# Refining a minibinder against a gamma-butyrobetaine hydroxylase-like domain

The surface covered by this 91-residue minibinder spans strands, a loop and helices, mixing polar patches with exposed aromatic rings. It belongs to a gamma-butyrobetaine hydroxylase-like N-terminal domain-containing protein from Alteromonadales.

Target sequence: MALTMISITDAQLHCDSSLVKVCFDDNSNHFISFELLRIYSPMACKVPDGHQQPRLVTDKAFVRVDKMTHLPKGGLTITFDDGHFSGIFEPHYLLKLCQEQDSLWCDYLARFKAAQQWRNNTISAQVLY

Starting binder: NKKAKKIRKEFKKLYKEIEKELKNFDASDEKEVKELRKELKNGKKELKKLEKRAKKDDLKALAKHLTRHFQELQVLFEIKLDQEKNEAKRQ

The two are predicted to dock like this:
């Protein structure tokens, strides 16, 4: 498949703007935010045992990156200043994140809104009890 | 980039101020609701203007990123308004 042949040719930290610039071997260049990478990191997307969805990531609007490593085998890893290790962003997955940023953000906002509404309903039920 | 750093720093200050206002405003007070809605609308408008005028790709991407952050504030605002409507209906 053509997508399995994609590789990362460069990755740059732009700490002043809280962005990563990622370049791929198809000559595409992308800027993606630290926050989006934190929200959609492979480790953040793992579903805990006994759950149906990953834990919601919140309060990462101003997260910083402590370390970013471009691995010899092609992936990218990030350690964030909240102590979170991303796991490996495989090149195909990272390209998907870069290309689909607007829709992924809309999905995140929908999950954020649903979590706030659930908390409100749960708090109301506890007060009545 | 010093321009990007300044823009992000000023946005963080604005974001924190609006976040505090969202926590404290009286959703039953029509004047407070109207003023905060205007503040959110103006902030989003300024970020969109920055995105359109940015000639460098990193500044354009920064403006998009900041606009996304700002949308969280809009969601929090709408949630608090929805809570007030539900409380008013019970009374």
């Amino acid at each position: 498949m053509a997508l399995t042949m994609i590789s990362i040719t460069d990755a740059q930290l732009h700490c002043d703007s809280s962005l990563v610039k990622v370049c791929f071997d198809d000559n595409s260049n992308h800027f993606i935010s630290f926050e989006l990478l934190r929200i959609y990191s492979p480790m953040a997307c793992k579903v805990p045992d006994g759950h149906q969805q990953p834990r919601l990531v919140t309060d990462k609007a101003f997260v910083r990156v402590d370390k970013m490593t471009h691995l010899p085998k092609g992936g990218l890893t990030i350690t964030f200043d909240d102590g979170h290790f991303s796991g490996i962003f495989e090149p195909h997955y990272l390209l998907k994140l870069c290309q689909e940023q607007d829709s992924l953000w809309c999905d995140y906002l929908a999950r954020f809104k649903a979590a706030q509404q659930w908390r409100n309903n749960t708090i109301s039920a506890q007060v009545l009890y | 980039n010093k321009k990007a750093k300044k823009i992000r720093k000023e946005f963080k200050k604005l974001y924190k101020e609006i976040e505090k206002e969202l926590k404290n405003f009286d959703a039953s007070d029509e004047k407070e609701v109207k003023e905060l809605r205007k503040e959110l609308k103006n902030g989003k408008k300024e970020l969109k203007k920055l995105e359109k005028r940015a000639k460098k790709d990193d500044l354009k991407a920064l403006a998009k990123h900041l606009t996304r952050h700002f949308q969280e504030l809009q969601v929090l605002f709408e949630i608090k308004l929805d809570q007030e409507k539900n409380e008013a209906k019970r009374q």

Binder helix 1 lies against target D16, S17 and F62, while helix 3 runs from target F31 past E35 and W105 to N120. All structures and binding effects here are computed predictions, not laboratory measurements.

Each trial modifies the parent sequence, meaning the best design so far. A replacement is carried forward only if it improves predicted binding.

## 1. D58F

Binder D58, on helix 3, rests against target F31. With phenylalanine there, predicted binding is essentially unchanged from the parent sequence. F58 also touches F31, so an aromatic partner for that ring seems to offer little by itself.

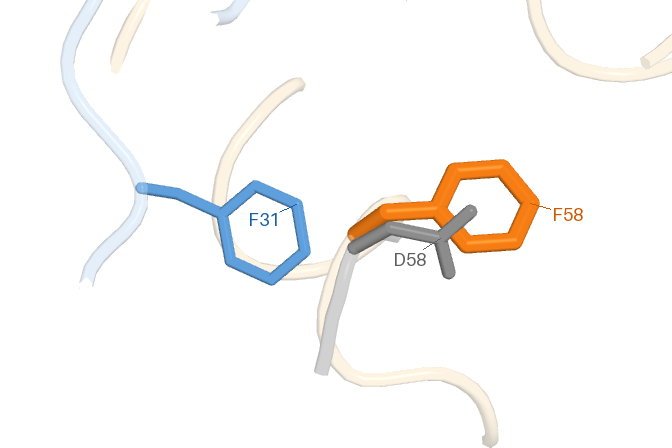
D58F beside target F31, with the old side chain gray, the new one orange and target residues blue. These views use one predicted model apiece and draw its polar contacts as dashes; the text follows the consensus of the predictions, so the two can differ.

## 2. Q83A

Binder Q83, late in helix 3, hydrogen-bonds to target N120. The Q83A variant is likely to bind about as well as the parent sequence. Alanine makes no lasting contact, suggesting that the bond is dispensable or offset by new packing elsewhere along the helix.

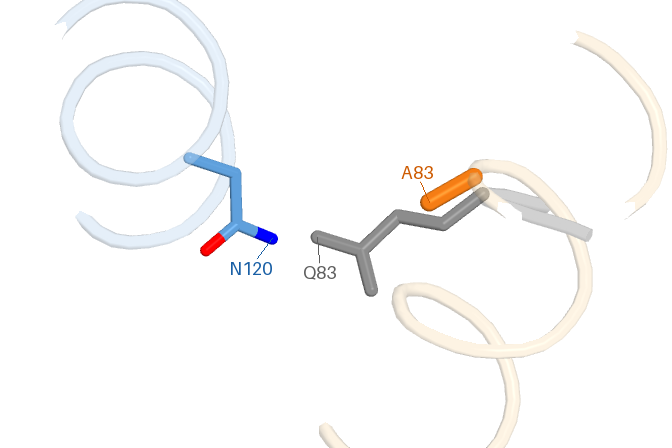
Q83A beside target N120.

## 3. D58E

Binder D58, still against target F31, is lengthened by one methylene group. Next to the parent sequence, the D58E variant is predicted to bind better, and it is kept. E58 retains F31 and hydrogen-bonds to target H14 and S17. Glutamate probably combines reach that aspartate lacks with hydrogen-bond acceptors that phenylalanine lacks.

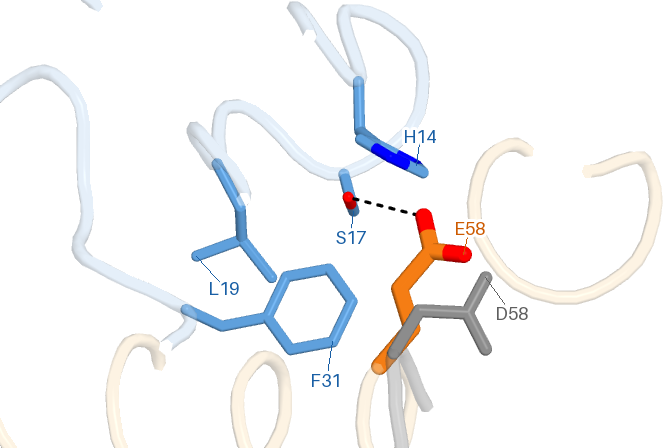
D58E with target H14, S17, L19 and F31.

## 4. R90K

Binder R90, at the end of helix 3, has no stable target contact. R90K leaves modelled binding flat against the parent sequence. Lysine finds no partner either, as expected for a similar residue outside the interface.

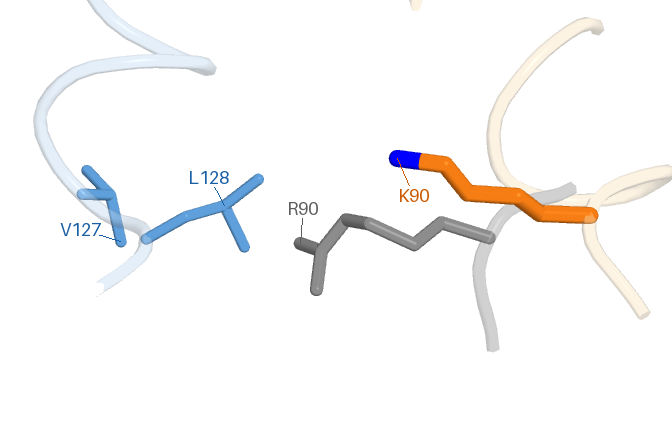
R90K with target V127 and L128.

## 5. R8K

Binder R8, on helix 1, touches target D16 and S17 and hydrogen-bonds to the D16 backbone. With lysine, computed binding stays at the level of the parent sequence. K8 adds hydrogen bonds to target S18 and the C15 backbone, but binder H65 loses its bond to target S33, perhaps cancelling the benefit.

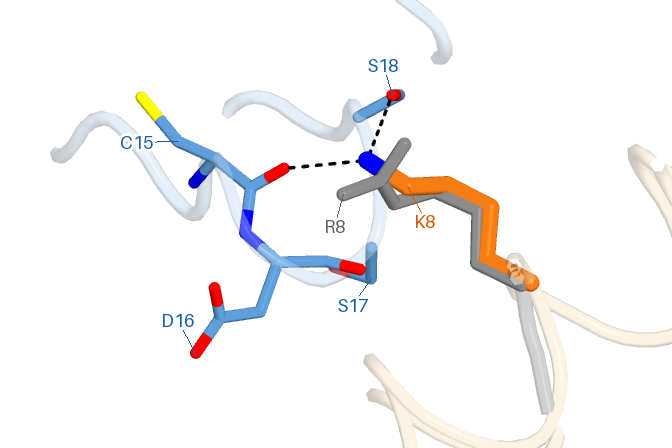
R8K with target C15, D16, S17 and S18.

## 6. L62K

Binder L62, on helix 3, sits against target S17. The L62K variant is likely to bind far less avidly than the parent sequence and is discarded.

K62 hydrogen-bonds to the S17 backbone, but the binder shifts. Its A4, K5 and R8 lose packing against target D16 or S17, and new salt bridges elsewhere do not compensate. A charged group is costly to remove from water, so this site probably cannot house lysine without rearranging.

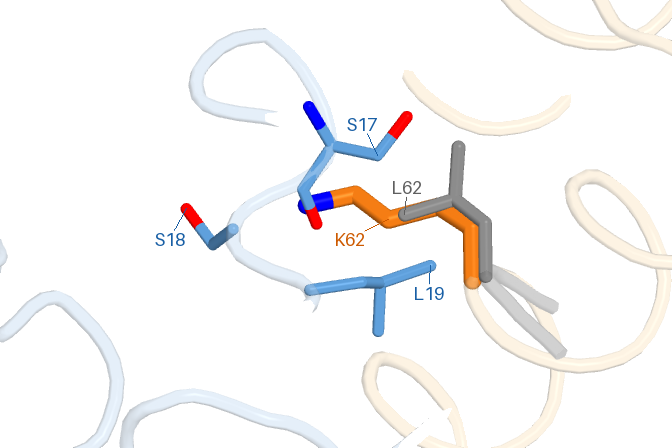
L62K with target S17, S18 and L19.

## 7. K5I

Binder K5, on helix 1, leans on target D16. The K5I variant and the parent sequence are predicted to bind about equally well. Isoleucine keeps that contact, which suggests the positive charge is not essential.

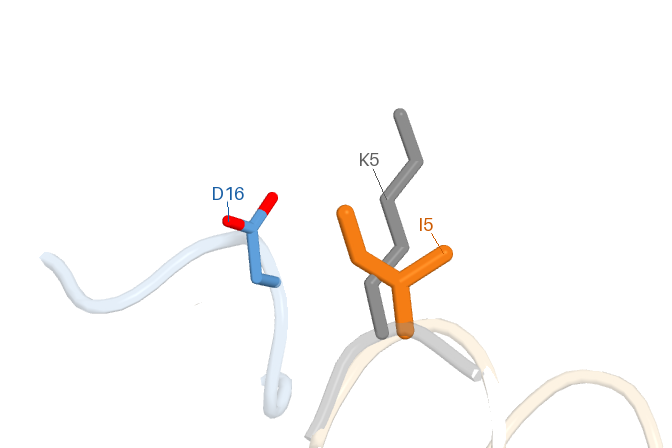
K5I beside target D16.

## 8. I79T

Binder I79, on helix 3, contacts target K113 and Q116. I79T leaves expected binding level with the parent sequence. The smaller, polar threonine keeps Q116 and loses K113, while a backbone hydrogen bond forms with target N120, apparently an even trade.

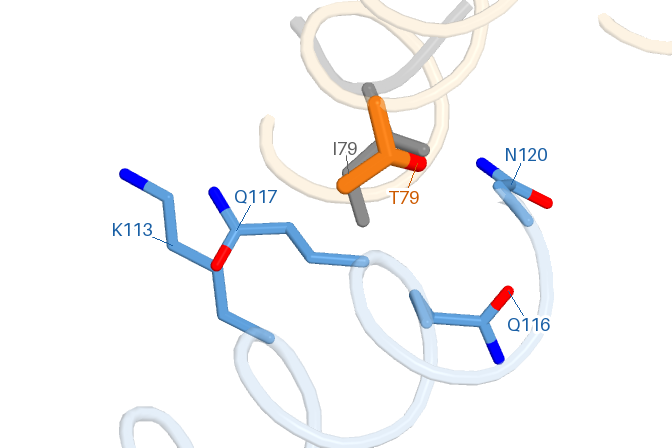
I79T with target K113, Q116, Q117 and N120.

## 9. E72V

Binder E72, midway along helix 3, touches target W105 and lies near the negative charge of target E35. With valine, predicted binding improves on the parent sequence, and E72V is carried forward alongside D58E. V72 nestles against target W105 and F112. The gain plausibly comes from removing charge repulsion and giving these rings a nonpolar partner, though the trial cannot separate the two.

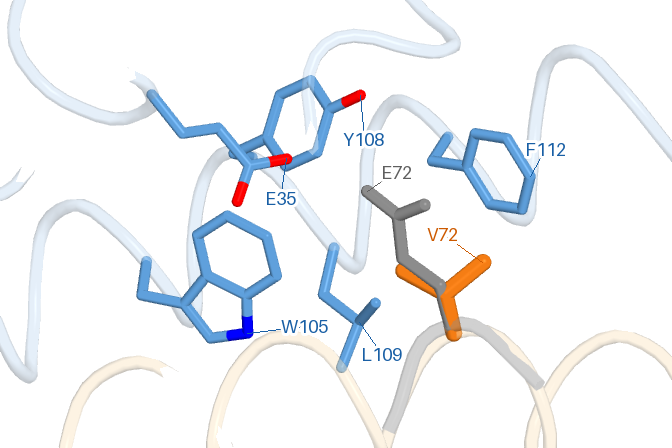
E72V with target E35, W105, Y108, L109 and F112.

## 10. R68Q

Binder R68, on helix 3, forms a salt bridge with target D102, hydrogen-bonds to Q101 and contacts W105. The R68Q variant is likely to bind about as well as the parent sequence. Q68 keeps W105 and hydrogen-bonds to D102, while binder K64 takes over the salt bridge, which may explain the tolerance.

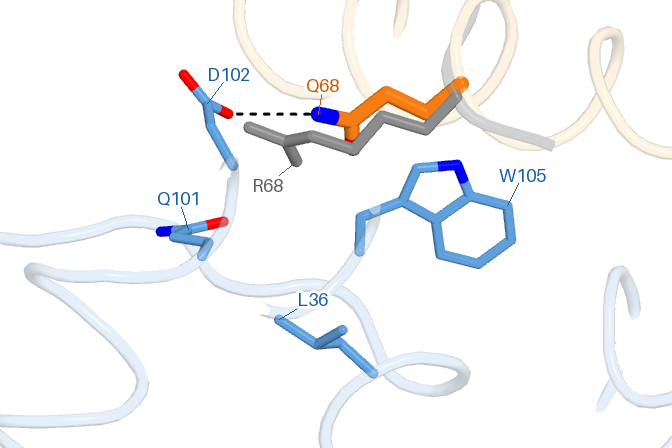
R68Q with target L36, Q101, D102 and W105.

## 11. H65Q

Binder H65, on helix 3, now rests on target S33 and E35. Next to the parent sequence, the H65Q variant is modelled to bind similarly. Glutamine hydrogen-bonds to both residues, but helix 1 loses some packing against target D16 and F62, possibly offsetting the new bonds.

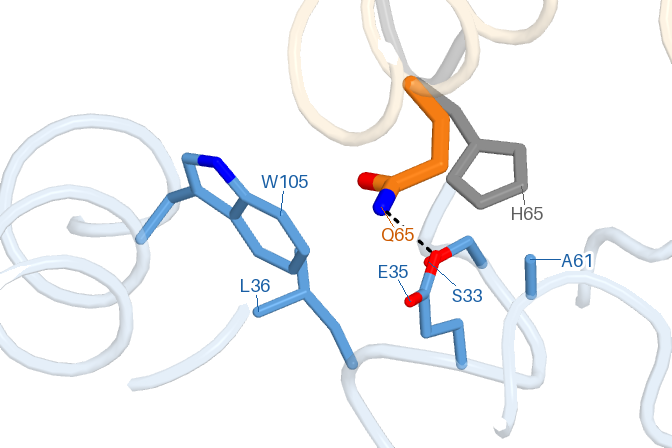
H65Q with target S33, E35, L36, A61 and W105.

## 12. R8S/H69N

Binder R8 contacts target D16 and S17 and sits near the positive charge of target R64. Binder H69, on helix 3, hydrogen-bonds to target E35 and touches target A61. R8S/H69N raises predicted binding over the parent sequence, and both replacements are kept.

S8 preserves the hydrogen bond to the D16 backbone without placing a charge near R64. N69 holds the E35 bond and A61 contact with a smaller side chain. Relief of repulsion may contribute, but neither replacement is tested alone, so the credit belongs to the pair.

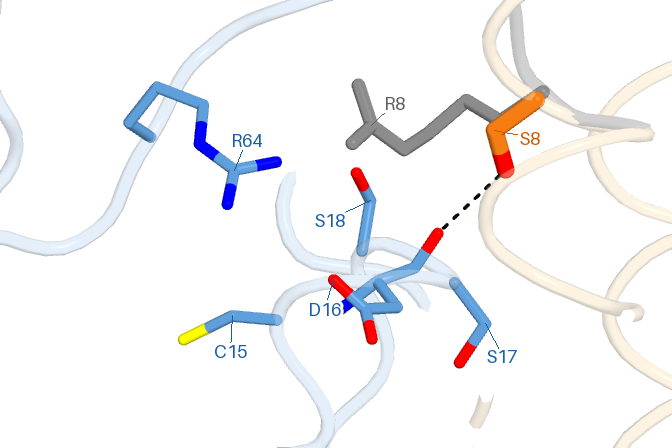
R8S with target C15, D16, S17, S18 and R64.

## 13. L76V

Binder L76, on helix 3, lies against target F112 and Q116. With valine, computed binding holds steady relative to the parent sequence. V76 keeps only F112, implying that the reach to Q116 matters little.

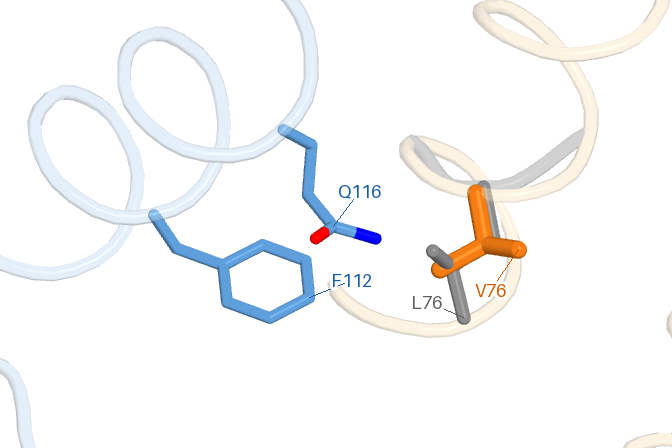
L76V with target F112 and Q116.

## 14. E19Q

Binder E19, on helix 1, is close to another acid, target D59. The E19Q variant is expected to bind about as avidly as the parent sequence. Neutral Q19 only grazes D59, so any repulsion here may be too peripheral to matter.

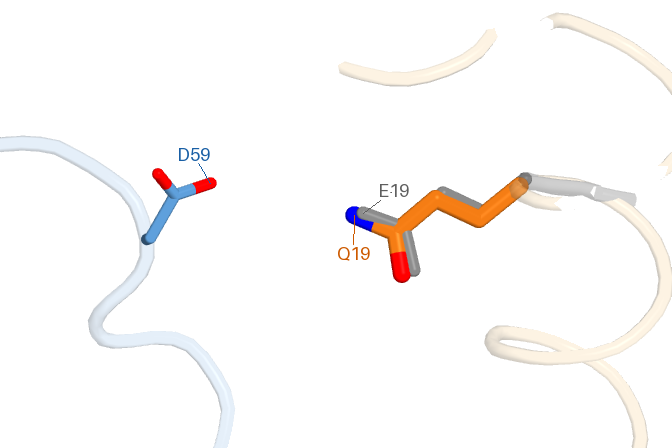
E19Q beside target D59.

## 15. K5R/I79V

Binder K5 touches target D16, and binder I79 meets target K113 and Q116. Compared with the parent sequence, the K5R/I79V variant is predicted to bind about equally well. R5 stays on D16, while V79 exchanges K113 for target Q117. Both replacements preserve side-chain character, which probably explains the tie.

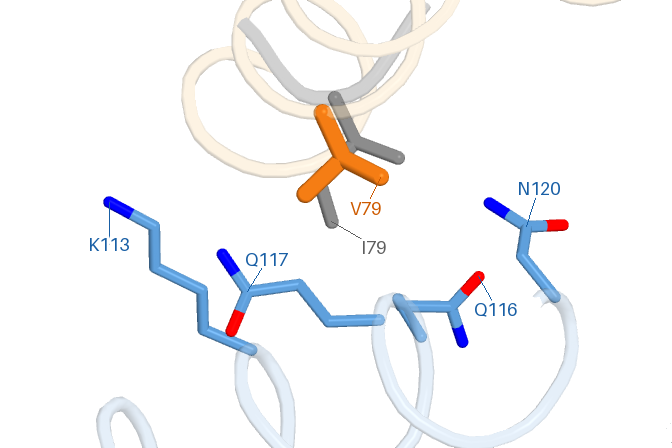
I79V with target K113, Q116, Q117 and N120.

## 16. Q83E

Binder Q83 now rests against target N120. Q83E leaves modelled binding flat versus the parent sequence. Glutamate only brushes N120, suggesting, as alanine does, that this position contributes little.

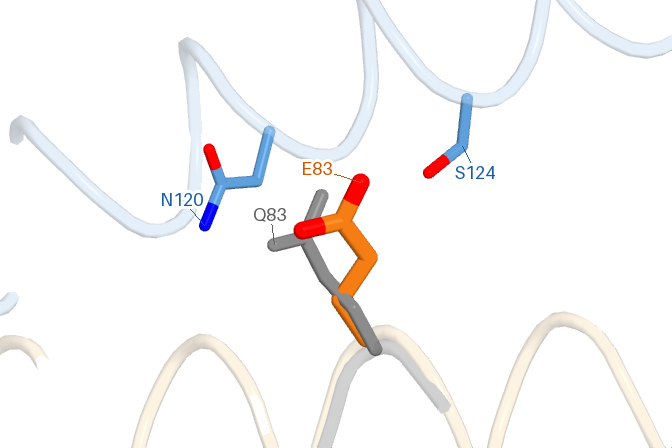
Q83E with target N120 and S124.

## 17. K5R

Binder K5, against target D16, becomes arginine with no accompanying replacement. Relative to the parent sequence, predicted binding remains about the same. R5 adds a salt bridge to D16, and the contacts do not explain why this brings no gain.

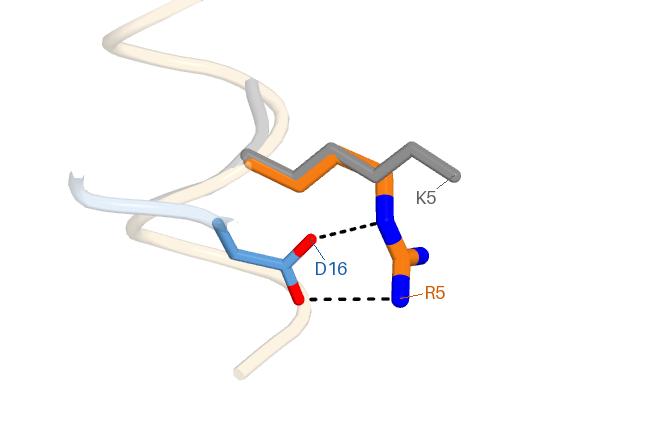
K5R beside target D16.

## What this target wants from a binder

The best design is R8S/D58E/H69N/E72V, reached in trial 12. It is predicted to bind far better than the starting binder, and its interface is modelled with confidence.

Final binder: NKKAKKISKEFKKLYKEIEKELKNFDASDEKEVKELRKELKNGKKELKKLEKRAKKDELKALAKHLTRNFQVLQVLFEIKLDQEKNEAKRQ

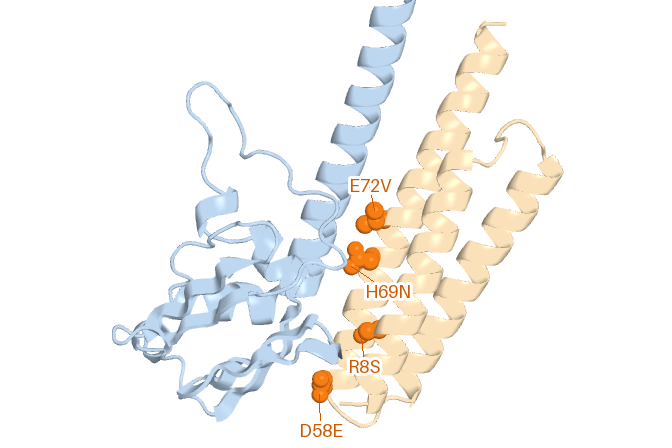
The final complex, with the target pale blue, the binder pale orange and side chains that differ from the start as orange spheres.

Binder helix 3 carries most of the interface. The predictions favor glutamate at position 58 to reach target H14 and S17, leucine at 62 against target S17, and a nonpolar residue such as valine at 72 against target W105 and F112. Binder V75 and L76 extend that nonpolar patch. Compact polar residues, serine at 8 and asparagine at 69, are favored as a pair. On helix 1, binder F11, K12, Y15 and K16 surround target F62, although no trial probes them.

Binder positions 65 and 68 accept glutamine, and 5, 19, 76, 79, 83 and 90 tolerate the replacements tried without benefit. The predictions argue against lysine at 62 and an acid at 72 beside target E35. They also caution against counting on an added hydrogen bond or salt bridge without checking what the rest of the interface gives up.